# Designing an antibody against RelA

The target comes from RelA, a bifunctional (p)ppGpp synthase/hydrolase of candidate-phyla bacteria. The site is mostly helical and mixes hydrophobic and charged side chains.

Target sequence: MGKDLRVIFVKLADRIHNLQTLHYHPEANKREKIALETMKIYVPIAKRLGLYQYQVALENACFKILYPEEFERII

Starting antibody Fv: VH: EVKLVESGGGLVKLGGSLKLSCAASGFTFSDYAMSWVRQTPEKRLELVAAISSSGSSTYYPDTVKGLFTISRDNAKNTLYLQMSRLKSEDTALYYCTRDVGSQYMIYIMDYWGQGTSVTVSS VL: DIVLTQSTSSLSASLGDRVTITCRASQDVKIFLSWYQQRPDGTVKLLIYYADVLESGVPSRFSGSGSGTDYSLTITNLEQEDIATYFCQQAVPKYPPTFGGGTKLEIK

Predicted starting complex, target first:
């Protein structure tokens, strides 16, 4: 996926959407695996590229999946 | 260039109070959670306070809860730590740190200041 | 609370060496493990976060590894500027963040 920012944006947006719908599928092992993968792979990409809005969206989606009680208290 | 500059450290009597400041520059201060981390004379690191980007959420370990207060002024790009009823075990080098998180603290401190020294004497 | 143990408090090595610094957690910390470098002048830098993600601007001779309770920082081709104390730190969201005791690296 080289340096084409359009492809990177599509991948980040698709990942955000996938995470938002995954919250409603309570198979905990799968939710956790995907959230941890996102934090480890996609969040650093967004951070390195300076894509703050994408970074925040990814982090929020992952935190909501991993720690829903803590997420609700912060809001 | 991200820069964090702590000030306000010094010598303070047992039971006294001290307010530390951290001037931030080189980034949008209001986008980031921030923390204070201290290093004791034994060289151990401890998180002592953390605050979300808006200031709406804070964290304190039990050791300083009710004694330390973290706050921020996003208009002045400044982070604060108010310390009260200081004890000898509060003697440390206090670092201002930037968290990679925003609305909530993630506790990954990607930038640290040089620290300001606090000595609590009897 | 999650206790992080860096069993080696001090380590000596030669320029050009490969060194490995370990960190053991009292329970599973998953990916929530970071490594920091504190130079003798007190300057602290983030090296690694999420167990093995290299922070921007950190030389590629630094790497992190591990999972569960056992984590490592590896430095290859050791240079004079790598004289420092290295700290691991966990930030599992439901636990208070904590640091390891540090490992001081010296050049022979």
């Amino acid at each position: 996926m080289g340096k084409d920012l359009r492809v990177i944006f599509v991948k980040l947006a698709d990942r955000i959407h996938n995470l938002q719908t995954l919250h409603y599928h309570p198979e905990a092992n799968k939710r956790e695996k995907i959230a941890l993968e996102t934090m480890k792979i996609y969040v650093p990409i967004a951070k390195r590229l300076g894509l703050y809005q994408y970074q925040v969206a990814l982090e929020n989606a992952c935190f909501k999946i991993l720690y829903p009680e803590e997420f609700e208290r912060i809001i | 260039e991200v820069k964090l500059v702590e000030s306000g450290g010094g010598l303070v009597k047992l039971g006294g109070s001290l307010k530390l400041s951290c001037a931030a520059s080189g980034f949008t201060f209001s986008d980031y959670a921030m923390s204070w981390v201290r290093q004791t004379p034994e060289k151990r690191l401890e998180l002592v306070a953390a605050i979300s980007s808006s200031g709406s959420s804070t964290y304190y370990p039990d050791t300083v809860k009710g004694l330390f207060t973290i706050s921020r002024d996003n208009a002045k790009n400044t982070l604060y730590l108010q310390m009260s009823r200081l004890k000898s075990e509060d003697t440390a080098l206090y670092y201002c740190t930037r968290d990679v998180g925003s609305q909530y603290m993630i506790y990954i401190m990607d930038y640290w200041g040089q620290g300001t020294s606090v000595t609590v004497s009897s | 609370d999650i206790v992080l143990t860096q069993s080696t408090s001090s380590l000596s090595a030669s320029l050009g060496d490969r060194v490995t610094i370990t960190c053991r957690a009292s329970q599973d910390v998953k990916i929530f493990l970071s490594w920091y470098q504190q130079r003798p002048d007190g300057t602290v830098k983030l090296l690694i976060y999420y167990a093995d993600v290299l922070e921007s601007g950190v030389p590629s001779r630094f790497s992190g590894s591990g999972s569960g309770t056992d984590y490592s920082l590896t430095i290859t081709n050791l240079e004079q500027e790598d004289i420092a104390t290295y700290f691991c730190q966990q930030a599992v969201p439901k636990y208070p963040p904590t640091f390891g005791g540090g490992t001081k690296l010296e050049i022979k």

All structures and binding effects here come from computation, not experiment. Residues are numbered sequentially along each chain. Each mutant is built on, and compared with, the best design so far, called the working design.

## Target Y52 and the patch around Y67

Q: Heavy-chain D31 packs against target Y52 and makes a backbone hydrogen bond to it, while light-chain Y50 rests on target M39. What does D31V/Y50V do?

A: The mutant ranks worse, and no reliable pose emerges. Valine may be too short to replace the ring against the methionine, though either swap could be responsible.

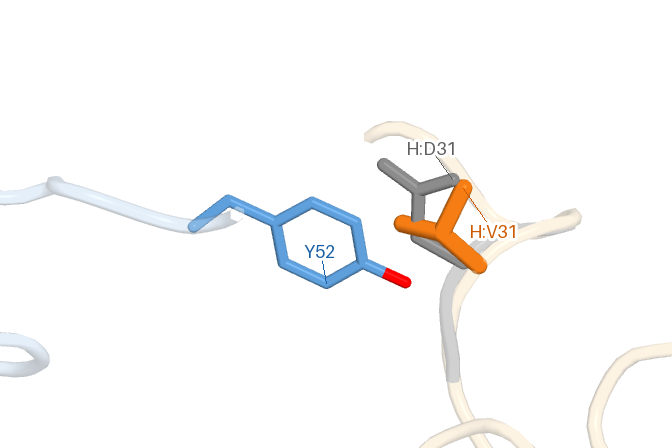
Heavy-chain D31V near target Y52, with the old side chain gray, the new one orange and target residues blue. Dashes in these pictures mark polar contacts in a single prediction; the description keeps to bonds found in a majority of the models.

Q: Heavy-chain G101 has no steady contact, and light-chain P93 lies against target F63 and Y67. How does G101P/P93M fare?

A: Predicted affinity rises sharply, and this becomes the working design. P101 packs on target Y52 and Q55, M93 extends its contacts to target E70, and heavy-chain Y32 gains a hydrogen bond to target Y52. Proline may stiffen its loop while methionine covers more surface, but their contributions cannot be separated.

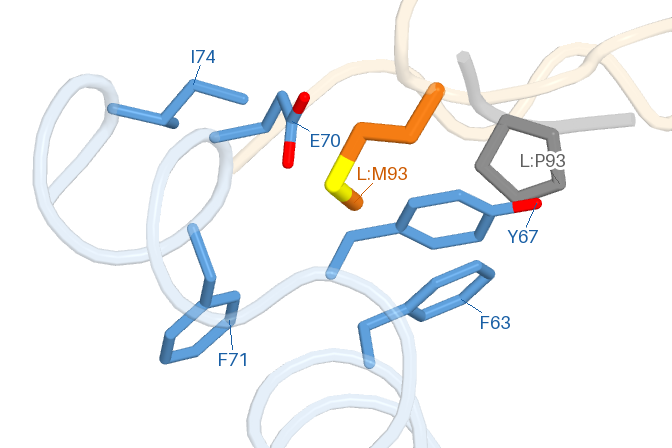
Light-chain P93M beside target F63, Y67 and E70.

Q: Heavy-chain Y32 packs and hydrogen-bonds with target Y52, and light-chain K94 lies along target Y67 and E70. What follows from Y32H/K94N?

A: It ranks far worse. H32 makes no steady contact. N94 hydrogen-bonds to target E70, but both it and light-chain V92 lose target Y67. The new bond apparently cannot repay the lost packing.

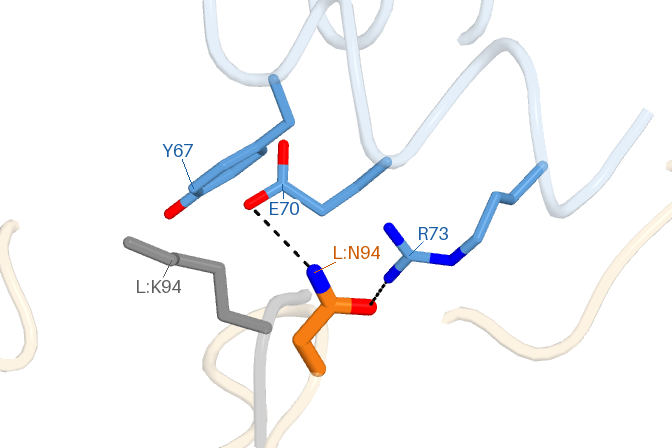
Light-chain K94N near target Y67 and E70.

## Around target M39 and K47

Q: Heavy-chain D110 forms a salt bridge with target K47, and light-chain Y50 touches target M39. What about D110N/Y50W?

A: Predicted affinity falls steeply, with no dependable pose. Asparagine removes a charge and tryptophan may crowd the helix, so there are two possible causes.

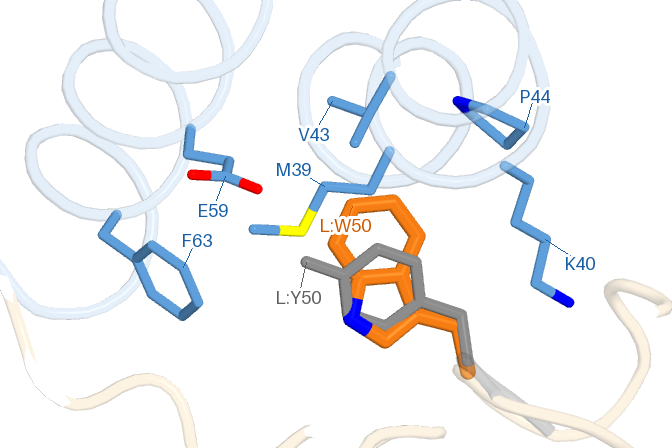
Light-chain Y50W beside target M39, K40 and V43.

Q: Heavy-chain V100 contacts target K47, and heavy-chain P101 contacts target Y52 and Q55. How does V100L/P101K compare?

A: It ranks about level and is not kept. L100 retains target K47, while K101 packs on target Y52 and makes a backbone hydrogen bond to target Q55. Heavy-chain S102 and Q103 gain hydrogen bonds, perhaps offsetting losses that include the heavy-chain D110 salt bridge.

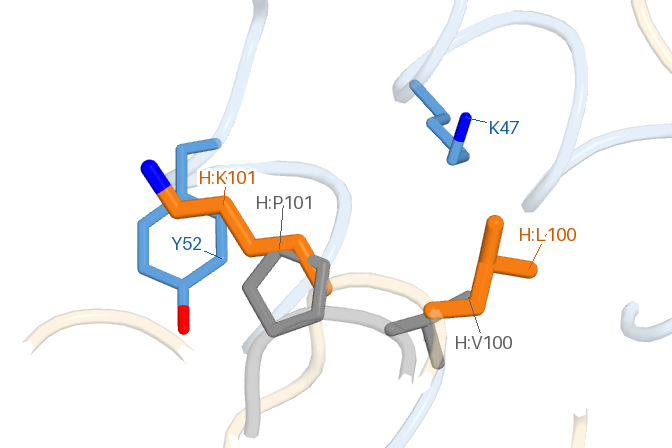
Heavy-chain V100L/P101K with target K47 and Y52.

Q: Heavy-chain Y32 engages target Y52, while light-chain F32 nestles among target M39, F63, L66 and Y67. What is the effect of heavy-chain Y32L with light-chain F32H?

A: The mutant underperforms in silico. Leucine only grazes target Y52. Histidine hydrogen-bonds to target Y67 but loses F63 and L66, suggesting that a polar ring suits this hydrophobic patch less well.

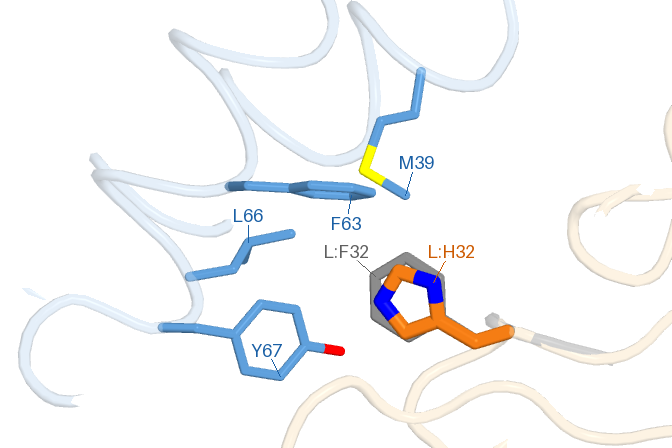
Light-chain F32H among target M39, F63, L66 and Y67.

Q: Light-chain I31 packs on target L36, M39 and K40, next to light-chain F32 in its patch. What happens with I31A/F32I?

A: It ranks much worse and cannot be placed with confidence. Both side chains shrink, probably leaving the hydrophobic surface poorly covered.

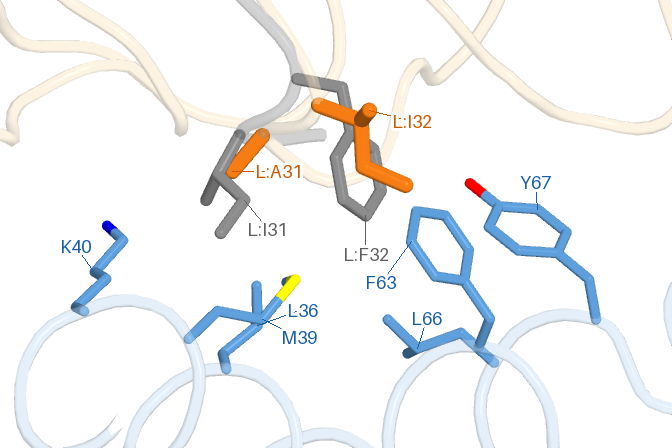
Light-chain I31A/F32I facing target L36, M39, F63 and Y67.

Q: Light-chain I31 has those same three contacts, and light-chain S56 only brushes target R48. Where does I31F/S56D land?

A: Predicted affinity falls. F31 keeps all three partners and D56 gains a salt bridge with target R48, while heavy-chain Y32 loses its hydrogen bond. These contacts do not clearly explain the decline.

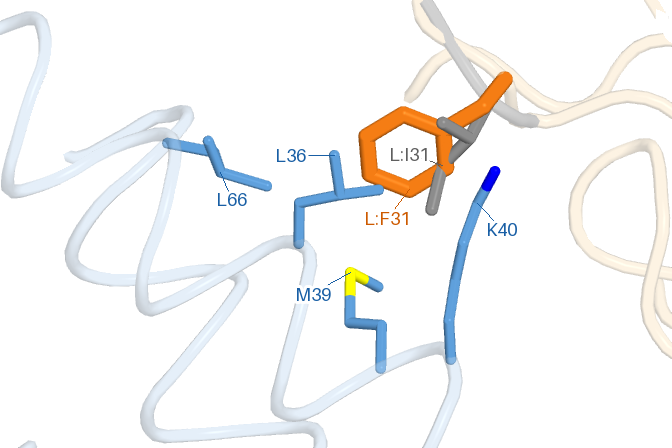
Light-chain I31F against target L36, M39 and K40.

Q: Light-chain Y49, a framework residue, packs on target P44 and K47, and light-chain E55 pairs with that lysine's charge. What does Y49T/E55Q do?

A: It underperforms badly in silico, yielding no trustworthy pose. Target K47 likely suffers from losing an aromatic neighbor and an acidic partner together.

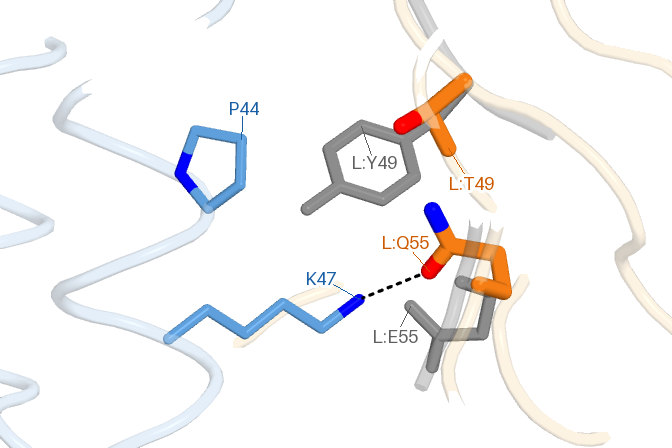
Light-chain Y49T/E55Q near target P44 and K47.

## The light-chain L1 and heavy-chain H3 loops

Q: Light-chain K30 forms a salt bridge with target E32 and touches Y67, while light-chain K94 packs on target Y67 and E70. How does K30R/K94R fare?

A: The mutant ranks worse. R30 keeps its salt bridge and R94 adds one to target E70, but neither packs on target Y67. That packing may matter more than an exposed charge pair.

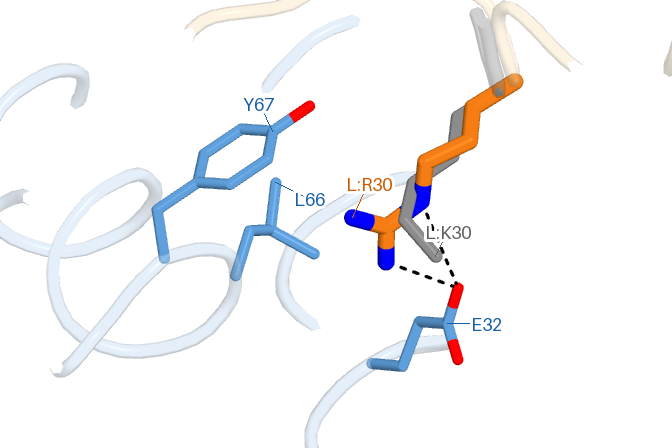
Light-chain K30R near target E32 and Y67.

Q: Light-chain F32 sits in the hydrophobic patch, and shares target Y67 with light-chain K94. What comes of F32D/K94N?

A: Predicted affinity falls a long way, and the pose is uncertain. Burying aspartate among nonpolar residues is probably costly, although K94N also appeared in an earlier poor mutant.

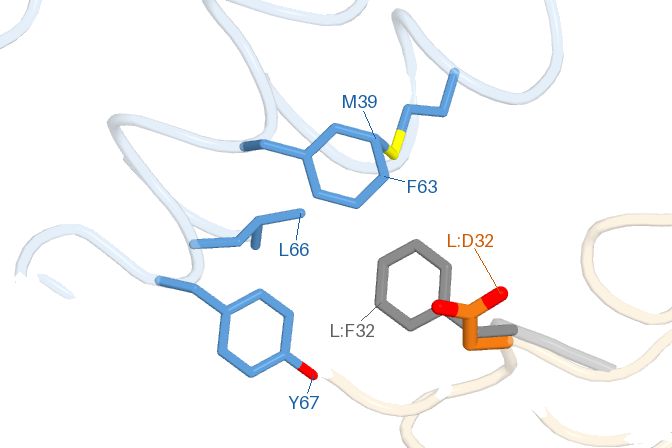
Light-chain F32D amid target M39, F63, L66 and Y67.

Q: Heavy-chain P101 packs on target Y52 and Q55, while heavy-chain Q103 skims target N60 and I75. What about P101V/Q103I?

A: It underperforms in silico. I103 gains packing and a backbone hydrogen bond with target N60, but V101 hardly reaches target Y52. Light-chain M93 and K94 also lose target Y67, so the losses may outweigh the gains.

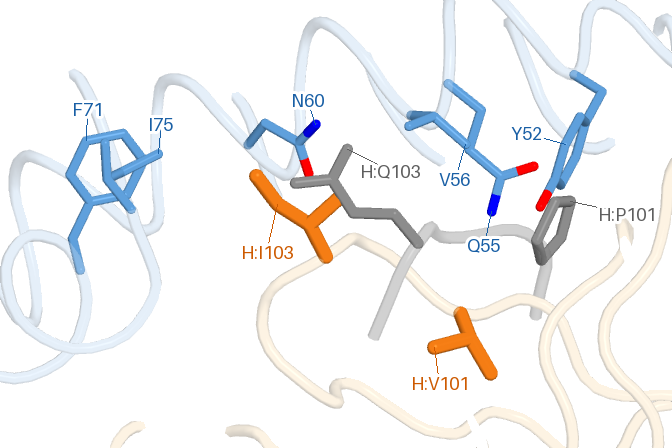
Heavy-chain P101V/Q103I near target Y52, Q55 and N60.

Q: Heavy-chain Y104 packs on target F63, F71 and I74, and light-chain D52 forms a salt bridge with target K40. How does Y104R/D52N compare?

A: Predicted affinity is essentially unchanged, and the working design stays. R104 packs on target F71 and hydrogen-bonds to its backbone, while N52 scarcely meets target K40. Either both swaps are tolerated or their effects cancel.

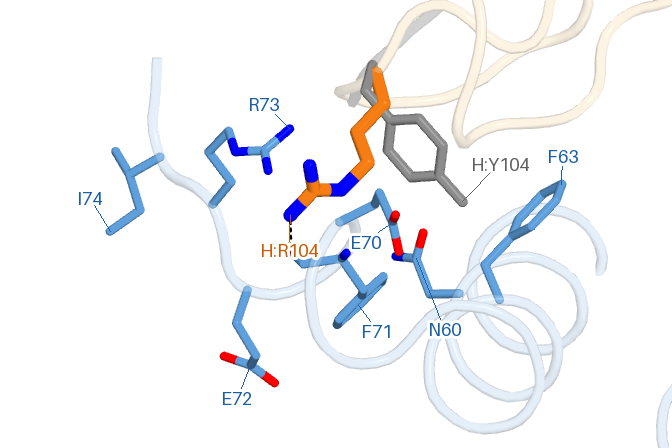
Heavy-chain Y104R beside target F63, F71 and I74.

Q: Light-chain F32 contacts target M39, F63, L66 and Y67, and light-chain S56 grazes target R48. What does F32Y/S56R bring?

A: It ranks worse. R56 packs on target R48, but the new tyrosine loses target F63, and light-chain M93 loses target Y67 and E70. The added hydroxyl may unsettle the patch, and the arginine puts like charges together.

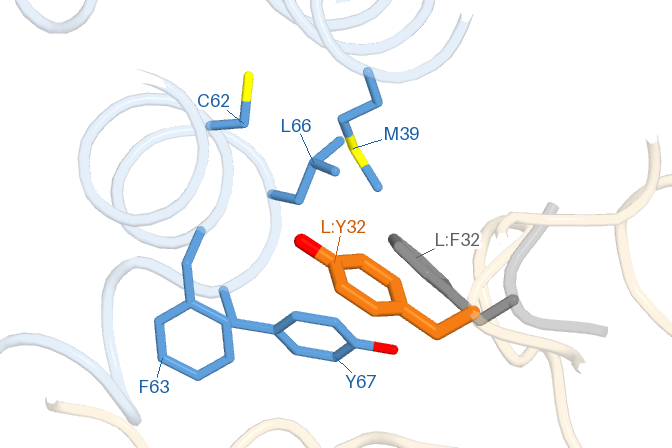
Light-chain F32Y with target M39, F63, L66 and Y67.

Q: Heavy-chain Q103 lightly touches target N60 and I75, while light-chain K30 pairs with target E32 and packs on Y67. What results from Q103T/K30L?

A: The mutant outperforms the working design in silico and replaces it. T103 has no steady contact, L30 only skims target E32 and Y67, and heavy-chain Y32 loses its hydrogen bond. The contacts do not explain the gain, but that bond and the salt bridge appear dispensable.

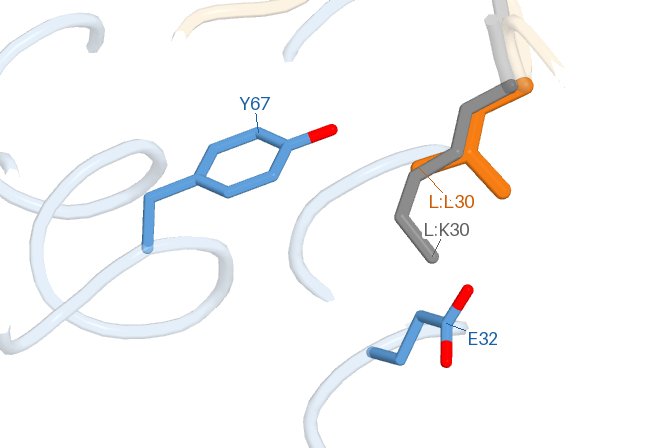
Light-chain K30L near target E32 and Y67.

## The light-chain L2 loop and the far side of the site

Q: Light-chain Y50 rests on target M39, and light-chain D52 pairs with target K40. What does Y50W/D52L do?

A: Predicted affinity falls heavily, with no convincing pose. Losing the charge pair was tolerable in the D52N mutant, so suspicion falls on tryptophan's bulk, now seen in two poor mutants. Leucine could also contribute.

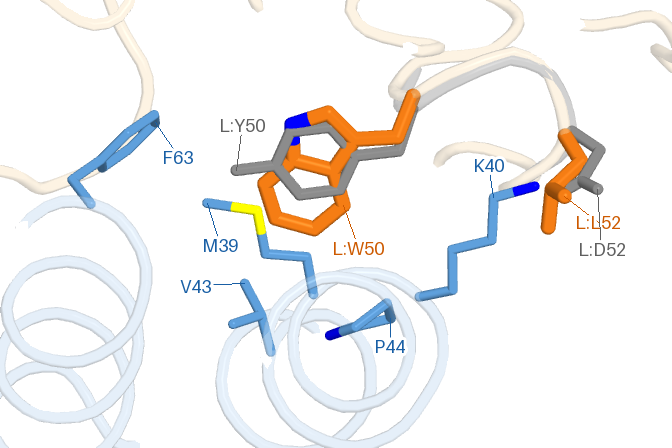
Light-chain Y50W/D52L near target M39 and K40.

Q: Heavy-chain S102 brushes target Y52, V56 and E59. Heavy-chain Y104 hydrogen-bonds to target N60 and packs on F63, F71 and I74. How does S102Y/Y104L fare?

A: It ranks far worse. Y102 packs on target V56 and hydrogen-bonds to N60, but L104 makes no steady contact. Position 104 may need the reach and polar tip that tyrosine and arginine share.

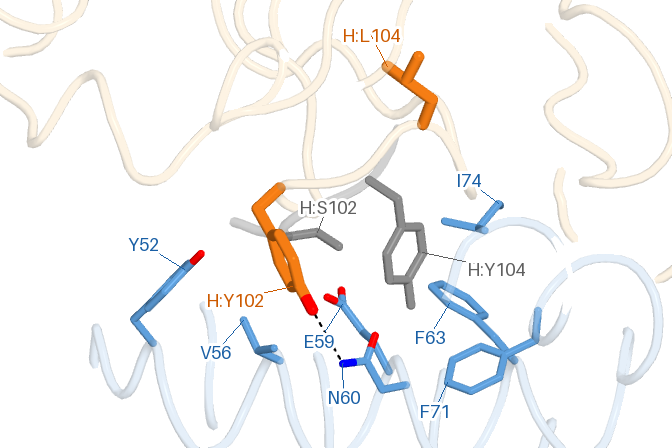
Heavy-chain S102Y/Y104L near target V56, N60 and F71.

Q: Heavy-chain D31 packs on target Y52, and light-chain V53 on target K40 and P44. What is the effect of D31I/V53F?

A: The mutant underperforms severely in silico and has no reliable pose. Phenylalanine may be too large here, or heavy-chain position 31 may disfavor hydrophobic side chains, as the D31V mutant also suggests.

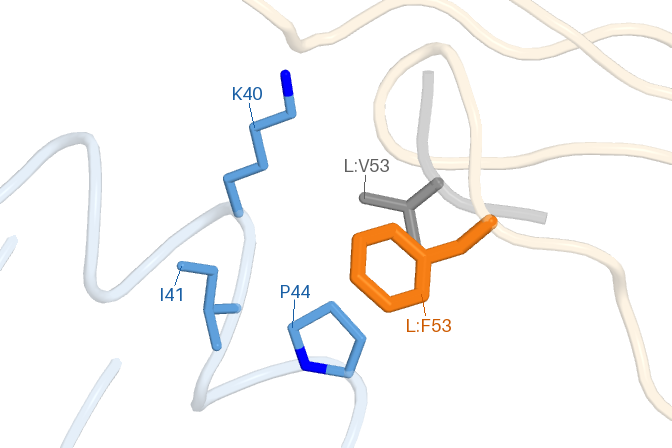
Light-chain V53F beside target K40 and P44.

## The whole interface

The best design carries heavy-chain G101P/Q103T and light-chain K30L/P93M. It ranks far better than the start, and its interface is predicted with confidence.

Final sequence: VH: EVKLVESGGGLVKLGGSLKLSCAASGFTFSDYAMSWVRQTPEKRLELVAAISSSGSSTYYPDTVKGLFTISRDNAKNTLYLQMSRLKSEDTALYYCTRDVPSTYMIYIMDYWGQGTSVTVSS VL: DIVLTQSTSSLSASLGDRVTITCRASQDVLIFLSWYQQRPDGTVKLLIYYADVLESGVPSRFSGSGSGTDYSLTITNLEQEDIATYFCQQAVMKYPPTFGGGTKLEIK

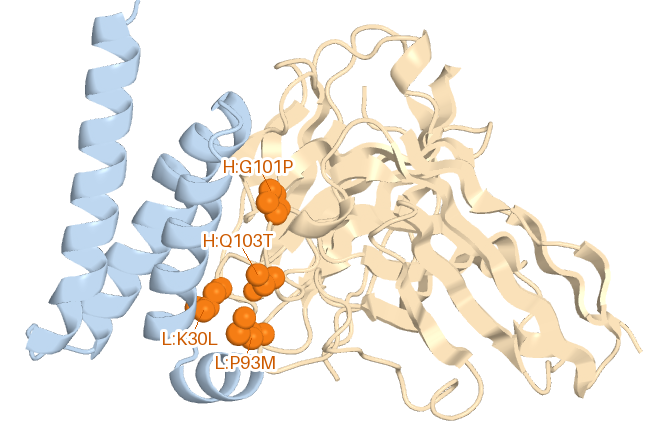
The final complex, with the target pale blue, the binder pale orange and changed side chains as orange spheres.

Since swaps came in pairs, preferences at single positions are inferences. The predictions favor hydrophobic cover from target L36 and M39 across to F63 and Y67, supplied by light-chain I31, F32 and M93, with the long K94 side chain alongside. They favor tyrosines at light-chain 49 and 50, a compact V53, and acidic partners for target K47, especially light-chain E55. On the heavy chain, they favor D31 and a residue such as P101 against target Y52, plus a long, polar-tipped side chain at 104 reaching target F71.

The predictions disfavor smaller or more polar replacements for light-chain F32, extra bulk at light-chain 50 or 53, and giving up packing on target Y67 for new salt bridges or hydrogen bonds.